User: What is the target, and where does the binder sit?

Model: It is a DUF2019 domain-containing protein from Aurantimonas. The binder, a nanobody, sits on a mostly helical surface that mixes nonpolar and charged side chains.

User: Here are the sequences.

Target: MTLVSEKNLGGMAVDELLAAYVALCLRQFDANEVEDSRRYNATFPIVMAIETELESRAGDQRRALMGLFDHPNIQVRPQAARACRSVAPVAAAALLEEIRASQRFPQAADAGMWLRGARRDAAKRKH

Starting nanobody: QVQLAETGGGLVQPGGARTLSCAASESIDSLELMGWYRQAPGKPRELVAEIDKDGETEYGDSLKGRFTISRDNAANTVNLQMNNLAPEDTALYYCNAIWGYGGYRDSYWGQGTQVTVSS

A model of the two together, with the target as the first chain:
Amino acid sequence: MTLVSEKNLGGMAVDELLAAYVALCLRQFDANEVEDSRRYNATFPIVMAIETELESRAGDQRRALMGLFDHPNIQVRPQAARACRSVAPVAAAALLEEIRASQRFPQAADAGMWLRGARRDAAKRKH
Amino acid sequence: QVQLAETGGGLVQPGGARTLSCAASESIDSLELMGWYRQAPGKPRELVAEIDKDGETEYGDSLKGRFTISRDNAANTVNLQMNNLAPEDTALYYCNAIWGYGGYRDSYWGQGTQVTVSS
Repeated sequence: MTLVSEKNLGGMAVDELLAAYVALCLRQFDANEVEDSRRYNATFPIVMAIETELESRAGDQRRALMGLFDHPNIQVRPQAARACRSVAPVAAAALLEEIRASQRFPQAADAGMWLRGARRDAAKRKH
Repeated sequence: QVQLAETGGGLVQPGGARTLSCAASESIDSLELMGWYRQAPGKPRELVAEIDKDGETEYGDSLKGRFTISRDNAANTVNLQMNNLAPEDTALYYCNAIWGYGGYRDSYWGQGTQVTVSS
């Protein structure tokens, strides 16, 4: 088991950050399978810290998470798409639509929520 | 970490009313979207209602008009008023939220509260 702390992210290569990201998503998947929302929710600060670290790197390395869009696990794909929404909006939205349509829960519900949130944000900017 | 706790479930007679409440462990001012889903036996989980940080709401297609979602920022709760309940409203009701932090949006789920409408 690899434990990732927020303090050590700056020294990690992008591939190491991606591996840590996948491990957190798999922990989320396991938490969902046993309906343990506390364990699921506990991953959020670390997931956010990894995304923040990737964002801070030259060229916004959140785009590297696009490599996870074809990951076999149903929790990894939508989390990566959510994280890539600003750097790859079309590809991210397409993947989230696929997950929403899959009817796999809770991931389909999460994808739907994220898509509706993005549409609300876009609608407000056009005013 | 944010935690969500649902209350207000239980047994209700047909035609009755019930208010579900979802309490957040942190200020809901920072949450992008909060809402309620439900899952009846043998059915997929479906949207019941959601409310964003500006107070704008959306309801599931078949539920509009009977259910009202509202927020109480001072109490850090999001409430679902359910009226004219019928046996088909029997389900496990889940509160969830999307937490935005510096542009992130990830979801949180509660453990759920059971509403049972007797037939």

How should I read the results?

Model: All structures and changes in binding come from computation, not measurement. Numbering runs sequentially along each chain, without an antibody scheme.

User: What do I98P and D106R do together in the binder's CDR3?

Model: The variant ranks worse than the start. Originally I98 rests against target M113 and W114, while D106 touches target F44, hydrogen-bonds to Q79 and forms a salt bridge with R82. The variant has no reliable pose. Proline may distort the loop, or arginine may repel R82.

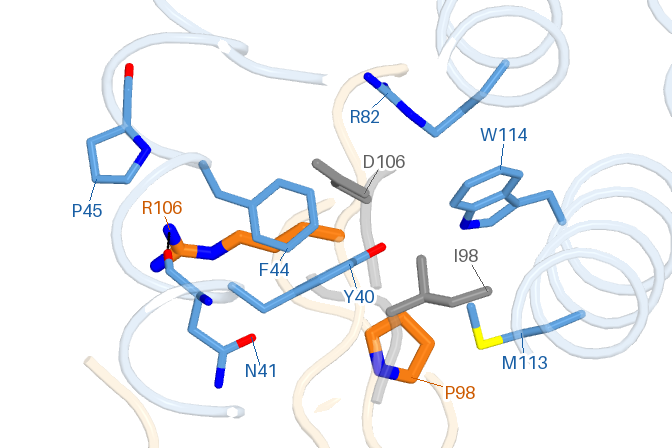
Binder I98P and D106R near target F44, R82, M113 and W114, with old side chains gray, new ones orange and target residues blue. Only one of the repeated predictions is pictured each time, with dashes for its possible hydrogen bonds; the description keeps to bonds found in a majority of the models.

User: What about S107V, also in CDR3?

Model: It ranks far better and becomes the best design so far. Serine's hydrogen bond to target D110 gives way to valine packing against D110 and M113, suggesting that this spot suits a small nonpolar group. Binder Q3 and W109 gain hydrogen bonds to target N41, and W109 meets target Y40, though some contacts elsewhere disappear.

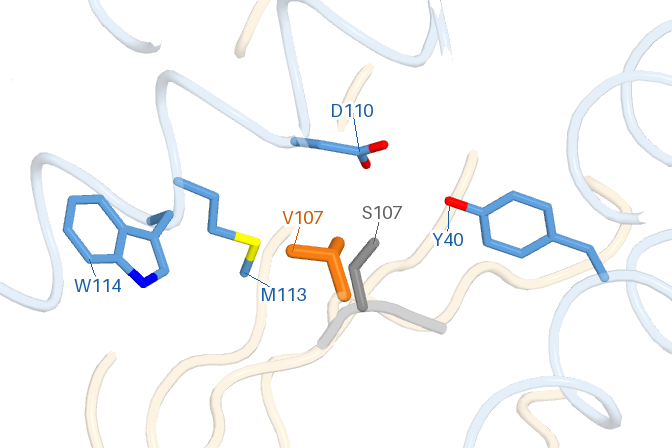
Binder S107V beside target Y40, D110, M113 and W114.

User: With V107 in place, how do N96M and R105Y fare in CDR3?

Model: They rank far worse. Beforehand, N96 lies against target M113, and R105 only grazes target R82 and W114. Afterwards the binder cannot be placed confidently, so neither edit can be singled out.

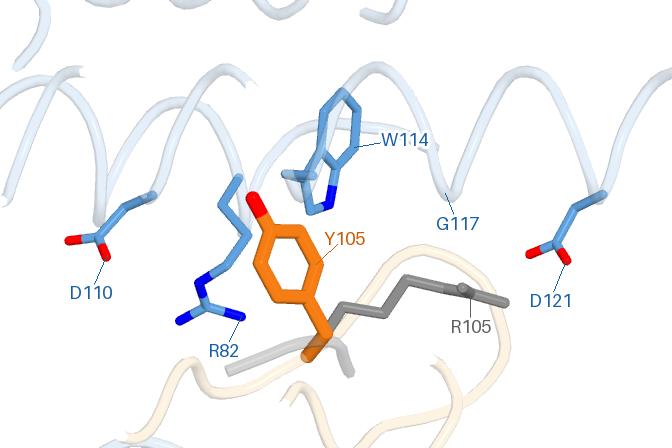
Binder R105Y, overlaid on the earlier pose, near target R82, W114 and D121.

User: And L33F in CDR1 with D52S in CDR2?

Model: This pair ranks far worse. L33 contacts target M113, and D52 forms salt bridges with target R120 and K124. No dependable pose emerges for the variant. Serine cannot supply that negative charge, though the bulkier phenylalanine may also matter.

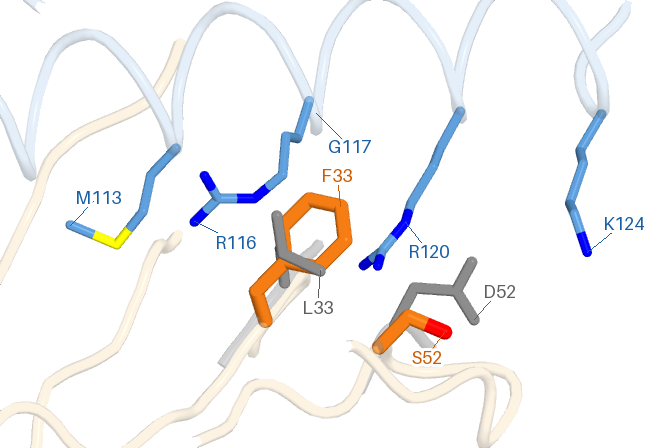
Binder L33F and D52S near target M113, R120 and K124.

User: What happens with G100S and V107N in CDR3?

Model: The result ranks far worse. Position 100 has no steady target contact either way. N107 hydrogen-bonds to target D110 and touches W114, but lacks valine's contact with M113. Binder Q3 and W109 also lose their bonds to target N41. Restoring polarity at 107 is a plausible cause, although G100S could alter the loop.

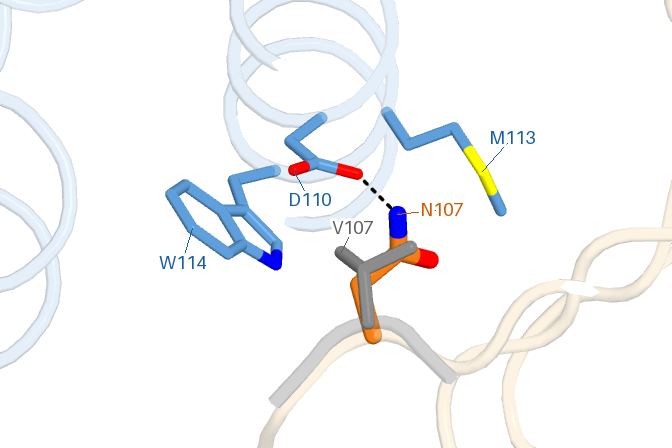
Binder V107N beside target D110, M113 and W114.

User: How does E58Y in CDR2 compare?

Model: It ranks about the same and is not kept. A salt bridge to target R120 is exchanged for packing against target R116, apparently an even trade.

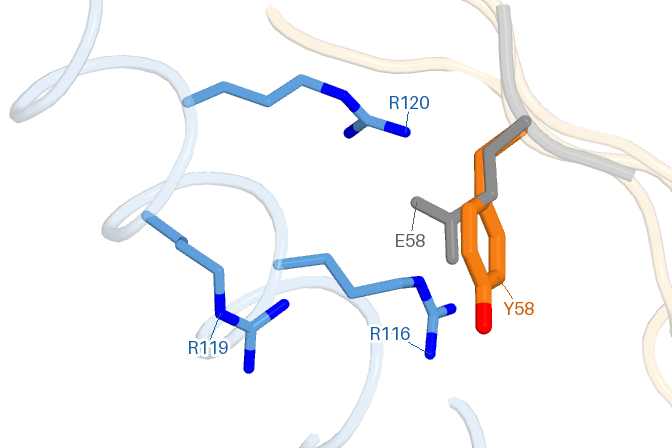
Binder E58Y near target R116, R119 and R120.

User: What does A97L do in CDR3?

Model: Leucine ranks far worse. Alanine only brushes target M113, and leucine finds no lasting contact, while binder Q3 loses target R38 and N41. The local contacts explain little; the added bulk may act indirectly by shifting the binder.

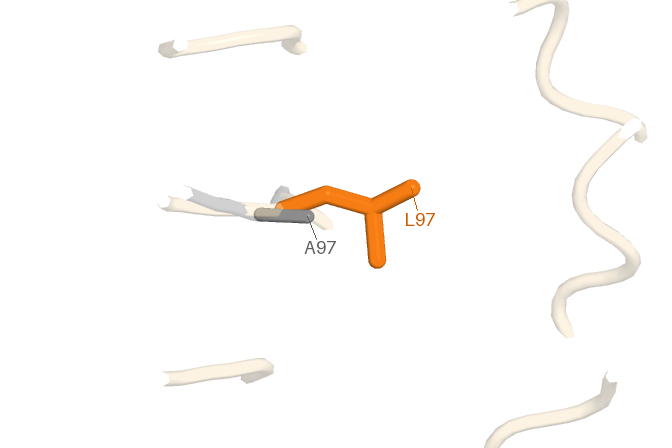
Binder A97L, with the old binder overlaid on the new pose and no target residue close enough to draw.

User: Suppose L33F is paired with Y104L in CDR3?

Model: That ranks far worse. F33 still meets target M113. Y104 skims target E51, R62 and R82, whereas L104 makes a backbone hydrogen bond to R82. Binder D106 loses its salt bridge to R82, and Q3 its bond to target N41. Both variants containing L33F fare poorly, but neither isolates it.

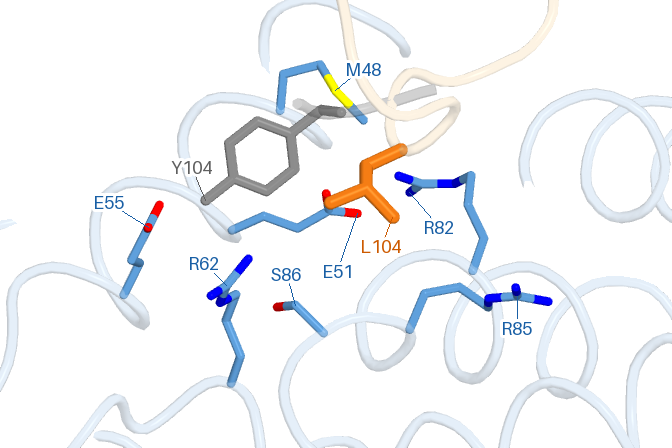
Binder Y104L near target M48, E51, R62 and R82.

User: What about L33I with D52L?

Model: Together they rank far worse. I33 retains the contact with target M113. L52 leans on target R116 in place of aspartate's salt bridges to R120 and K124, and binder E50 loses its bridge to R120 too. As with D52S, removing an acid beside this basic patch may be costly.

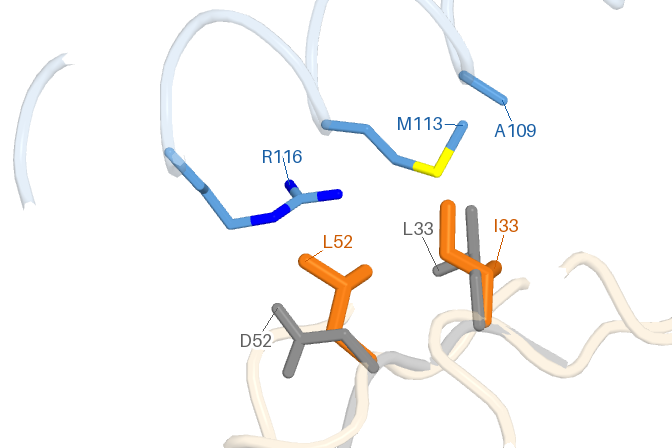
Binder L33I and D52L near target A109, M113 and R116, with the old binder overlaid on the new pose.

User: And D106G alone?

Model: It ranks worse. D106 packs against target F44 and pairs with R82, despite sitting near the like-charged target E51. Glycine keeps only a faint touch on F44. A side chain that reaches F44 and complements R82 seems useful, though added loop flexibility could also contribute.

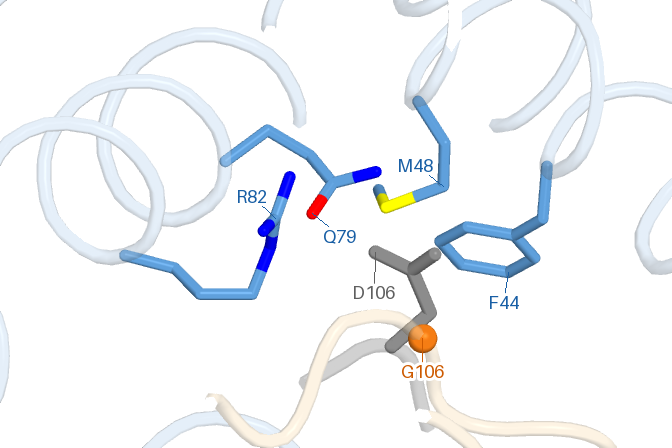
Binder D106G near target F44, M48, Q79 and R82.

User: How does V107F fare?

Model: Phenylalanine ranks far worse. Valine lies against target D110 and M113, but F107 meets target F105 and P106, with the binder in a different pose. The ring may be too large for the original arrangement.

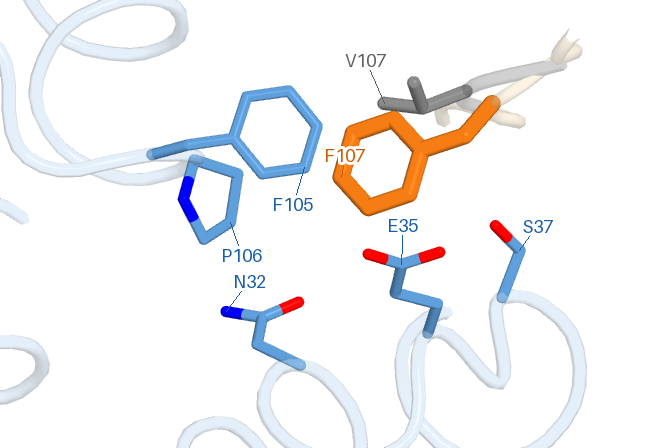
Binder V107F near target F105 and P106, with the old binder overlaid on the new pose.

User: What about its CDR3 neighbor, with Y108W?

Model: This variant ranks far worse. Tyrosine sits against target N41 and F44, while the tryptophan variant yields no trustworthy pose. The larger ring may fit poorly, but there are no new contacts to confirm that.

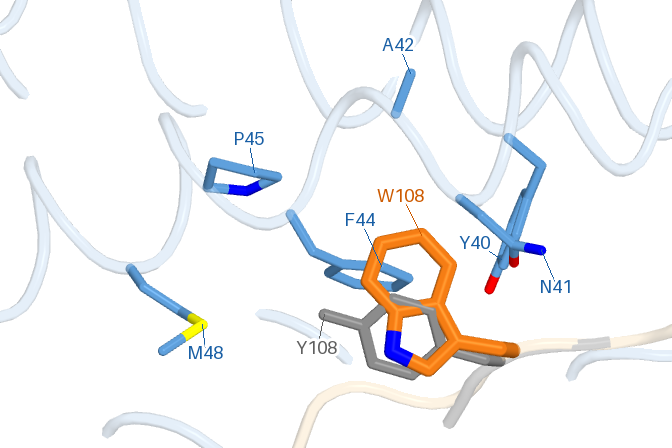
Binder Y108W, overlaid on the earlier pose, near target N41, F44 and P45.

User: What do Y104R and D106N do together?

Model: They rank better, and both join V107 in the best design so far. Where tyrosine makes only glancing contact, R104 forms salt bridges with target E51 and E55, hydrogen-bonds to T52 and packs against M48, although target R62 is close. N106 keeps target F44, replaces the R82 salt bridge with a hydrogen bond and removes a negative charge near E51. Both edits plausibly suit this acidic patch, but their contributions cannot be separated.

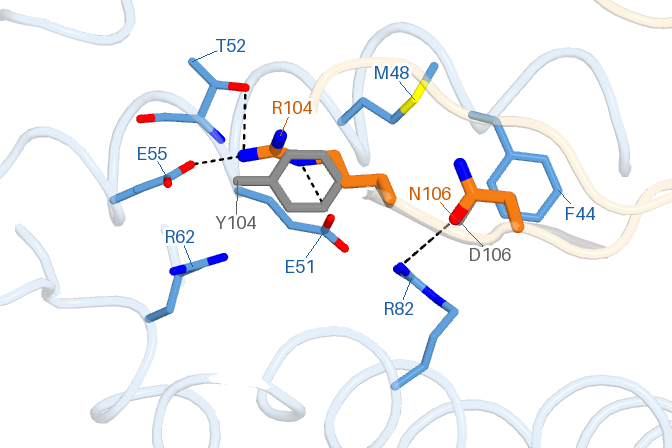
Binder Y104R and D106N near target F44, M48, E51, E55 and R82.

User: On that design, what does V107Y do?

Model: It ranks far worse. Valine rests on target D110, and with tyrosine the binder's placement is uncertain. Excess bulk is again a possible reason.

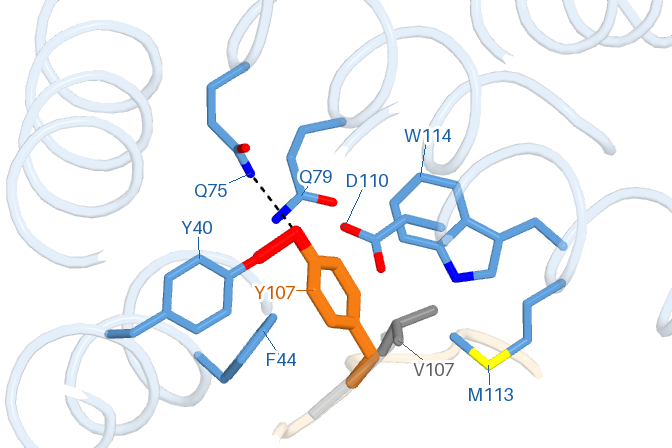
Binder V107Y near target Y40, D110, M113 and W114.

User: And V107F on this background?

Model: Here too it ranks far worse. F107 keeps valine's contact with target D110 and adds R82 and W114, while binder Q3 loses a hydrogen bond to the backbone of target R38. The contacts do not readily explain so large a drop; touching more residues need not mean fitting better.

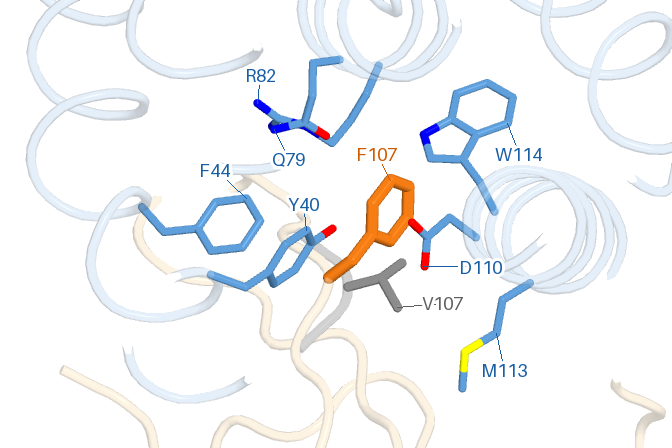
Binder V107F beside target R82, D110, M113 and W114.

User: How about E50I in CDR2 with N96E?

Model: The combination ranks far worse. I50 touches target M113 and R116 but gives up glutamate's salt bridges to R116 and R120. E96 keeps the M113 contact while bringing a negative charge near target D110. Binder E58 gains a bridge to R116, but Q3 loses target R38 and N41. Either charge change could be responsible.

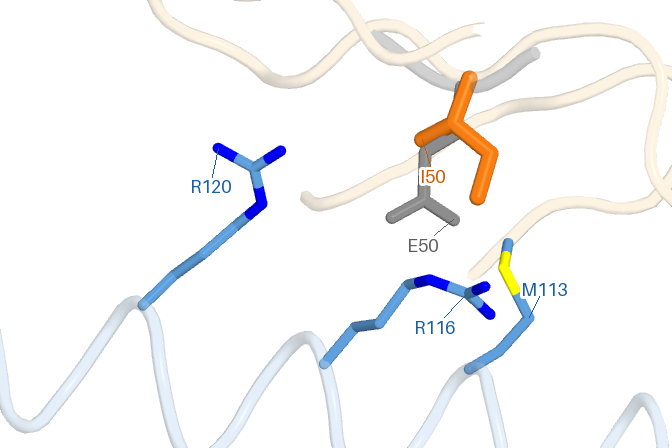
Binder E50I near target M113, R116 and R120.

User: What does N96V do alone?

Model: It ranks better and is kept. Both asparagine and valine lie against target M113, so a compact nonpolar side chain may simply suit that methionine better. Binder L33 gains contact with target R120, binder Y37 with M113 and binder R45 with A109. In exchange, Y37 loses its hydrogen bond to target R116, and binder W109 loses target Y40 and P106.

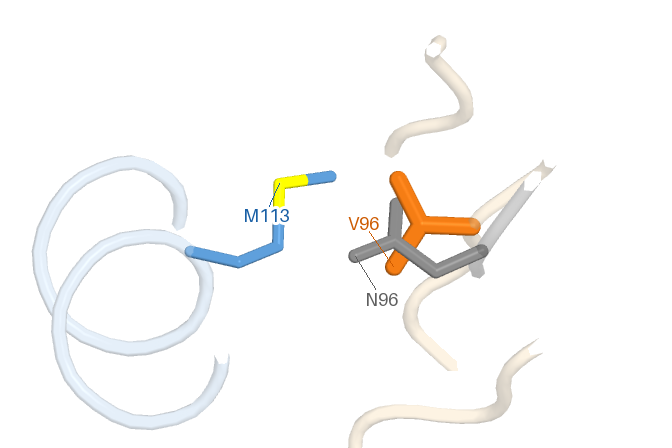
Binder N96V beside target M113.

User: Which design is best overall?

Model: The one carrying N96V, Y104R, D106N and S107V. It ranks far better than the start, and its interface is predicted with confidence.

Final nanobody: QVQLAETGGGLVQPGGARTLSCAASESIDSLELMGWYRQAPGKPRELVAEIDKDGETEYGDSLKGRFTISRDNAANTVNLQMNNLAPEDTALYYCVAIWGYGGRRNVYWGQGTQVTVSS

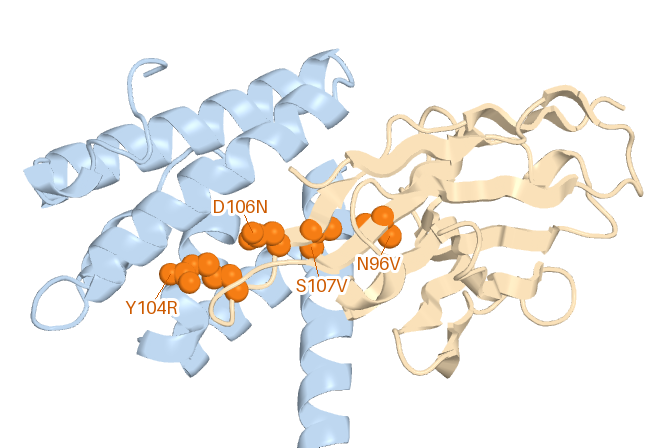
The whole final complex, with the target pale blue, the binder pale orange and side chains that differ from the start as orange spheres.

User: What does this target want from a binder?

Model: The predictions favor compact nonpolar side chains around target M113: valine at binder 107 and 96, alongside L33 and I98. Binder Y108 covers target N41 and F44, while framework residues Q3, W109 and Q111 hydrogen-bond along the target stretch from E35 to N41.

They also favor matched charges. Binder E50, D52 and D54 face the basic patch of target R116, R120 and K124, while nearby position 58 tolerates tyrosine. Binder R105 pairs with target D121. Binder R104 reaches target E51 and E55, and is favored together with a neutral N106 against target F44 and M48.

The predictions disfavor aromatic rings at binder 107, tryptophan at 108, leucine at 97 and glycine at 106. Removing the acids at 50 or 52, or placing phenylalanine at 33, also looks unfavorable, though that evidence comes only from paired edits.